# Side-chain recognition between a nanobody and methylmalonyl-CoA epimerase

The starting design is a nanobody modeled against a bacterial methylmalonyl-CoA epimerase. All structures and binding outcomes here come from prediction rather than experiment. Numbering is sequential along each chain and follows no antibody scheme.

Target: MVKKVDHIAIAVKDIEQATTFYKQLGLDVSAVEEVPDQKVRVAFIPIGETHIELVEPMSKDSPISAFLEKRGEGLHHICLETDQIDHTVEHLQEQGVRMIDKSPRTGSRQTRIAFVHPKANAGVLTELVEHPDDKQSH

Starting nanobody: EVQLVESGGGLVQTGGSLRLSCTASGSILDFIHMGWYRQVPGTQYELVAGIINPVGTSYEDSVKGRFTISRDNAKNTLYLQMNSLKPEDTGMYYCAGIEITDDDDSWGQGTQVTVSS

In CDR1, L29 rests on target D61 and P63, and I32 on target F67, H76 and L125. In CDR2, I52 and V55 meet target F115. In CDR3, I98 lies against target I100, H117 and P118, while the binder's own I100 meets the helical residues A66, F67, K70 and R71. Binder D104 and D105 form salt bridges with target K119 and R98, respectively.

Each design is compared with the parent sequence, the best one so far.

## 1. V55->T/I100->V

Modeling suggests that, upon V55->T/I100->V, the binder loses much of its affinity. No reliable pose emerges. Threonine brings a hydroxyl to a nonpolar contact with target F115, and valine shortens the side chain lying along the target's A66, F67, K70 and R71. Either could be responsible.

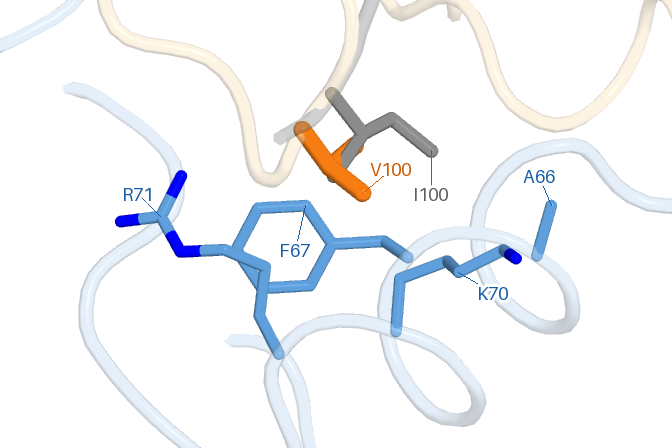
Binder I100->V beside target A66, F67, K70 and R71, with the old side chain gray, the new one orange and target residues blue. The close-ups each come from a single predicted structure, whose polar contacts are dashed; the description keeps to bonds found in a majority of the models.

## 2. L29->F/P54->K

The predicted effect of L29->F/P54->K on binding is unfavorable. F29 adds target S62 to the leucine's contacts. Where proline packed against target Q38, K54 makes a backbone hydrogen bond, and it also pairs with target E53 and touches target V55. Binder I100, however, leaves target A66. Losing proline's rigidity may cost more than the salt bridge returns.

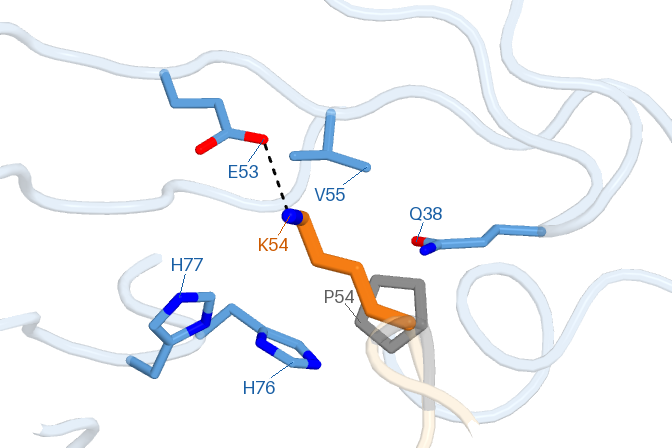
Binder P54->K near target Q38, E53 and V55.

## 3. G56->K/S58->L

The G56->K/S58->L change seems to do little for predicted binding, and the parent sequence stays. K56 forms a salt bridge with target E127, where glycine only grazed Q38. L58 keeps serine's contact with target R105 and reaches F115. The cost of stripping water from charged groups may offset these gains.

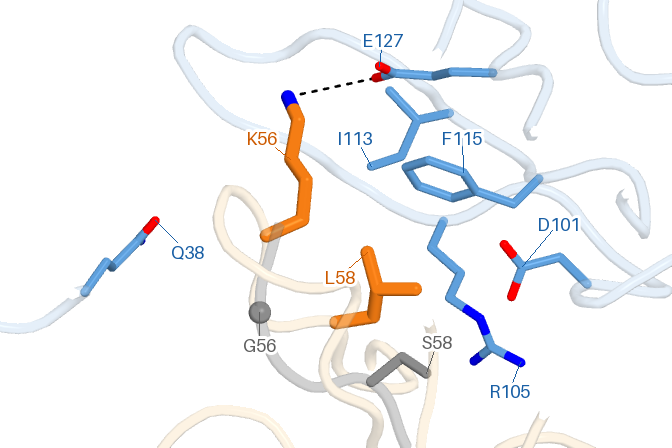
Binder G56->K/S58->L with target Q38, R105, F115 and E127.

## 4. I98->N/D103->I

If the binder takes on I98->N/D103->I, its predicted engagement is impaired. Polar N98 leaves target I100 and only brushes H117 and P118. I103 keeps target K119 and adds G123, while binder I32 loses target H76. The thinner nonpolar packing at position 98 is a plausible cause.

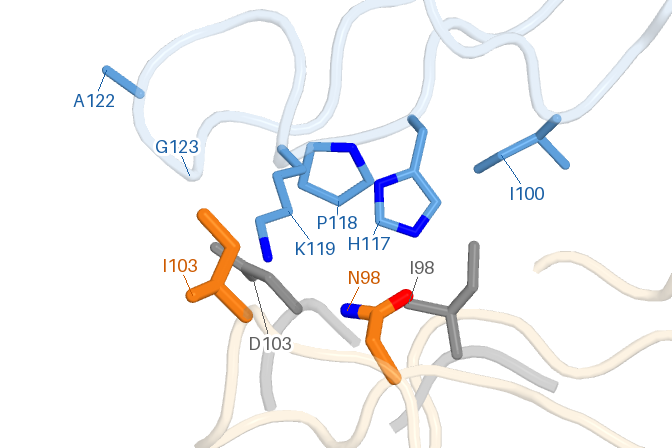
Binder I98->N/D103->I near target I100, H117, P118, K119 and G123.

## 5. L29->F/D105->N

With L29->F/D105->N, modeled affinity falls sharply. The binder has no trustworthy placement, so new contacts cannot be read. D105 had paired with target R98 and hydrogen-bonded to H117, and neutral asparagine cannot form that salt bridge. The bulkier ring at position 29 may also contribute.

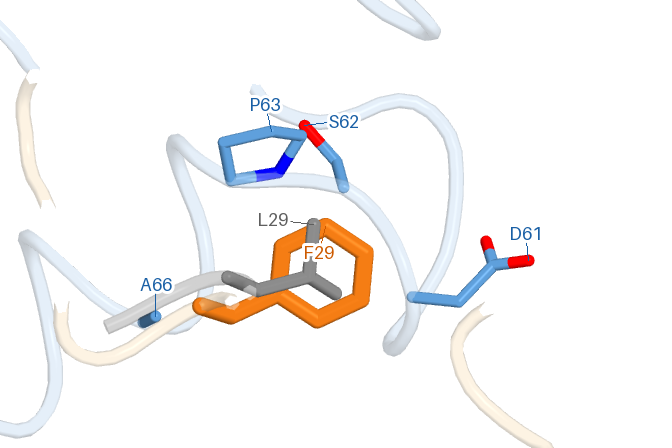
Binder L29->F beside target D61, S62, P63 and A66.

## 6. D30->Y/H33->Y

For D30->Y/H33->Y, the computed binding call is unfavorable. Y30 packs against target A66, E69 and K70 and hydrogen-bonds to E69, where aspartate made only glancing contact. Y33 meets target I100 as histidine did. These richer contacts do not explain the decline.

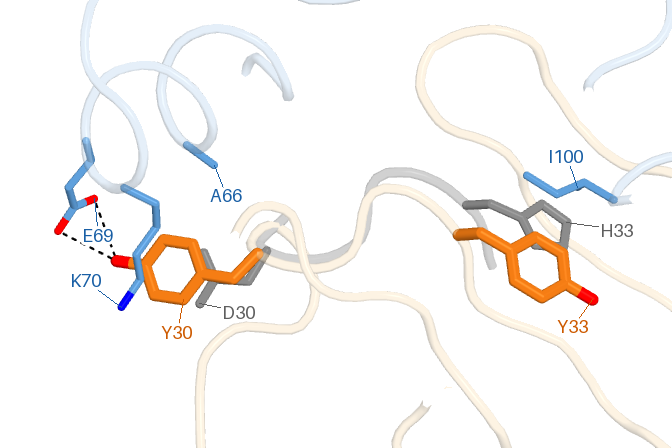
Binder D30->Y/H33->Y with target A66, E69, K70 and I100.

## 7. N53->A/D102->N

The N53->A/D102->N change is predicted to help, and it enters the parent sequence. A53 keeps the contact with target P63, whose nonpolar ring may prefer a methyl group to an amide. N102 skims target K119, where aspartate had no stable partner. Binder D103 gains target P118 and a salt bridge to R71, although I32 loses target H76. Neither replacement can be credited alone.

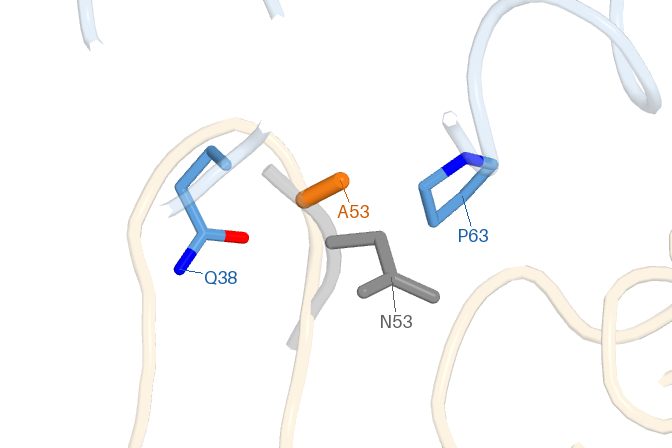
Binder N53->A near target Q38 and P63.

## 8. S58->Y/D103->N

With S58->Y/D103->N, engagement is expected to be enhanced, and both replacements are carried forward. Y58 extends from target R105 onto I113 and F115, strand residues that plausibly suit a broad ring. N103 keeps target P118 and K119 but trades the R71 salt bridge for a hydrogen bond to the G123 backbone. Binder I32 regains target H76, and L47 makes a backbone hydrogen bond to target R105.

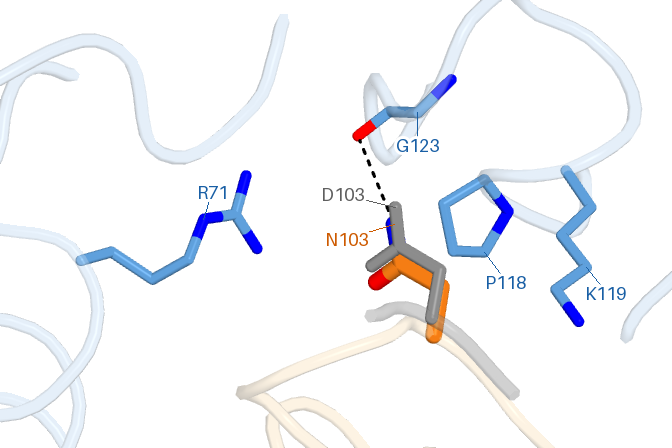
Binder D103->N among target R71, P118, K119 and G123.

## 9. I100->E/D105->E

Modeling suggests a large loss of affinity upon I100->E/D105->E. Binder E100 retains only target F67, giving up A66, K70 and R71, and I32 loses F67. E105 still bonds to target H117 but no longer pairs with R98. Shape and reach appear to matter more here than negative charge alone.

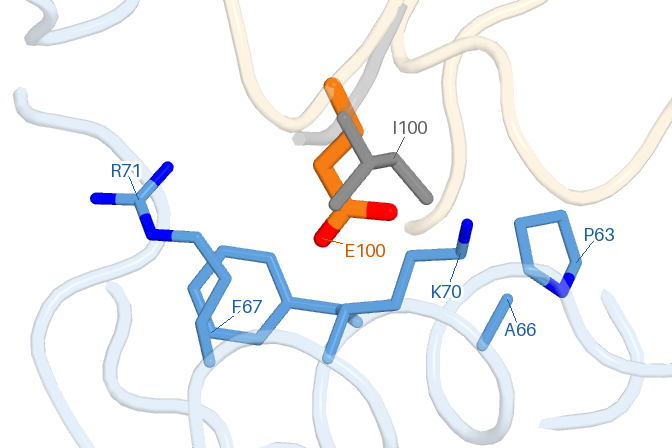
Binder I100->E beside target A66, F67, K70 and R71.

## 10. H33->F/T57->A

The prediction for H33->F/T57->A is favorable, and this design becomes the parent sequence. F33 meets target I100, as histidine did, with a wholly nonpolar ring that may suit it better. A57, like threonine, hardly reaches target Q38. Binder Y37 gains a hydrogen bond to the target I100 backbone, and Y58 adds target D101. Each replacement's share is unresolved.

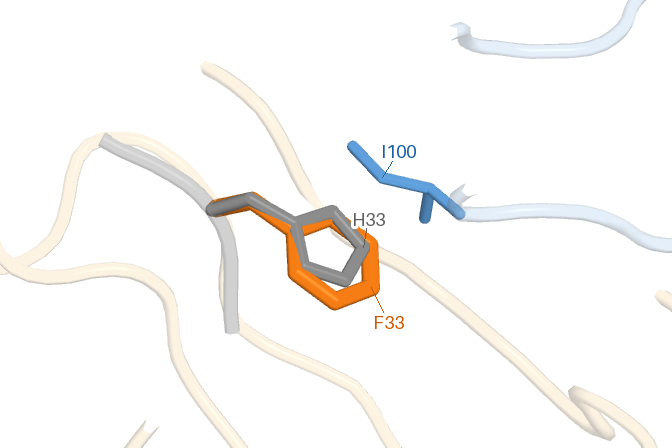
Binder H33->F against target I100.

## 11. L29->A/Y58->K

The L29->A/Y58->K change seems to hurt predicted binding. A29 leaves target D61 and P63 and merely grazes A66. K58 keeps target R105 and I113 and adds G107, but loses D101 and F115. Binder L47 and E60 also release target R105. Both replacements remove packing surface, and lysine brings positive charge near an arginine.

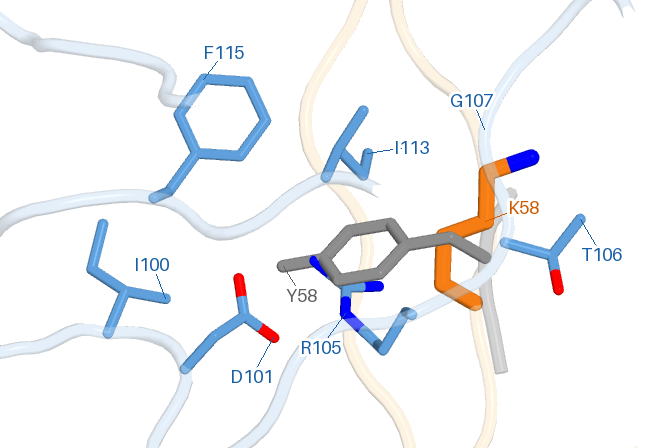
Binder Y58->K near target D101, R105, G107, I113 and F115.

## 12. I52->N/N103->I

If the binder takes on I52->N/N103->I, its modeled engagement is severely impaired. I52 had packed against target F115 and L125, whereas N52 only brushes Q38 and F115. I103 preserves the contacts with target P118 and K119, and binder E60 loses target R105. The lost hydrophobic packing at position 52 is the likelier cause.

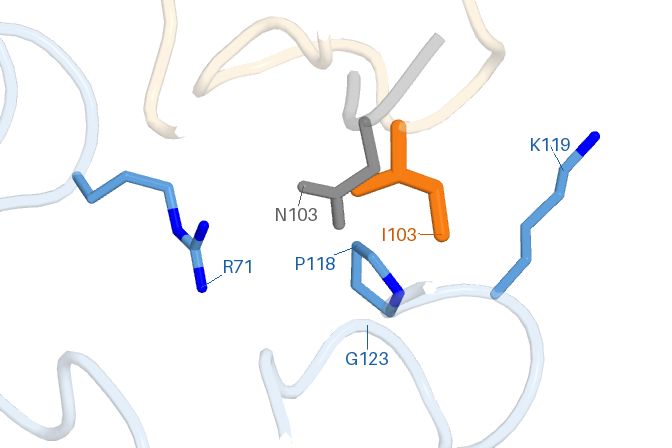
Binder N103->I beside target P118 and K119.

## 13. L29->F/G56->L

Upon L29->F/G56->L, computed affinity drops steeply. F29 meets target D61 and P63 as leucine did, and L56 stays at the fringe of target Q38. Binder P54 loses target H77. So small a shift hardly explains the drop, though added bulk or the loss of glycine's flexibility might strain the loops.

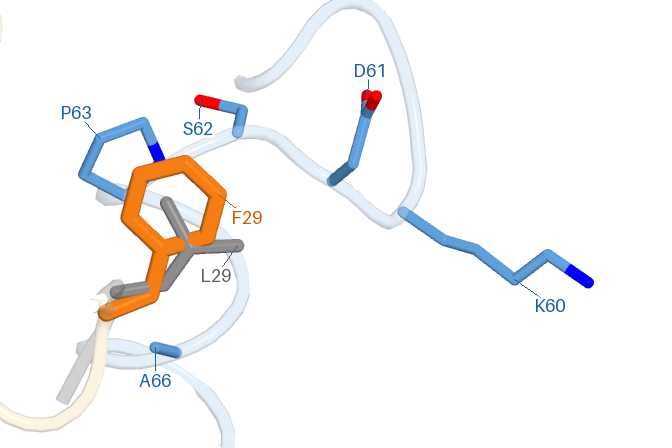
Binder L29->F near target D61 and P63.

## 14. I51->L/Y59->D

The modeled effect of I51->L/Y59->D is unfavorable. The old residues scarcely reached the target, I51 at Q38 and Y59 at R105 and T106, and the new ones make no lasting contact. Elsewhere, binder L29 loses target P63, Y37 and L47 lose their hydrogen bonds, and E60 approaches the like-charged target D101. Positions 51 and 59 may support the interface indirectly.

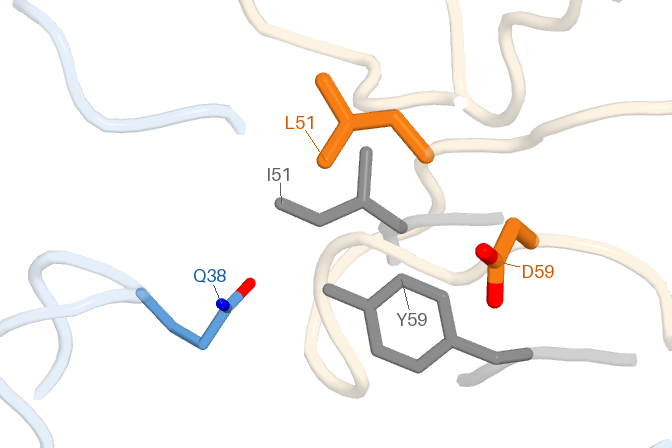
Binder I51->L/Y59->D with target Q38.

## 15. I98->T/N103->T

The I98->T/N103->T change is predicted to hurt greatly. T98 keeps target P118 but loses I100 and H117, while T103 keeps target K119 but loses P118. Binder T101 gains target K70. As in design 4, a smaller, polar residue at position 98 seems to cover its patch poorly.

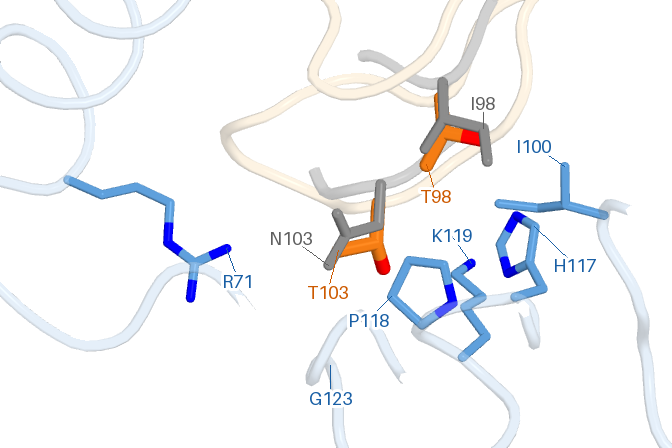
Binder I98->T/N103->T near target I100, H117, P118 and K119.

## What the target asks of a binder

Design 10 is the best overall, with a confidently modeled interface and predicted binding far better than at the start. It carries H33->F, N53->A, T57->A, S58->Y, D102->N and D103->N.

Final nanobody: EVQLVESGGGLVQTGGSLRLSCTASGSILDFIFMGWYRQVPGTQYELVAGIIAPVGAYYEDSVKGRFTISRDNAKNTLYLQMNSLKPEDTGMYYCAGIEITNNDDSWGQGTQVTVSS

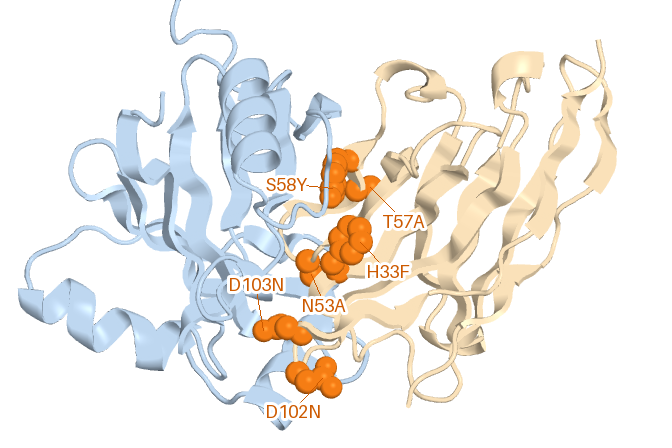
The final complex, with the target pale blue, the binder pale orange and side chains that differ from the start as orange spheres.

Because replacements come in pairs, the preferences at single positions are inferences. The predictions favor a hydrophobic core: binder I52 and V55 on target F115, I32 on F67 and L125, I98 and F33 on target I100, and binder I100 along the helix bearing F67. They also favor leucine at 29 and alanine at 53 against target P63, and tyrosine at 58 across target R105, I113 and F115.

Among polar contacts, the models support keeping binder D104 by target K119, D105 by R98 and H117, and N103 beside P118 and K119. They disfavor designs that shrink the core residues or make them polar, put phenylalanine at 29, alter D105, or disturb P54 or the supporting I51 and Y59. An extra salt bridge or hydrogen bond does not by itself ensure better predicted binding.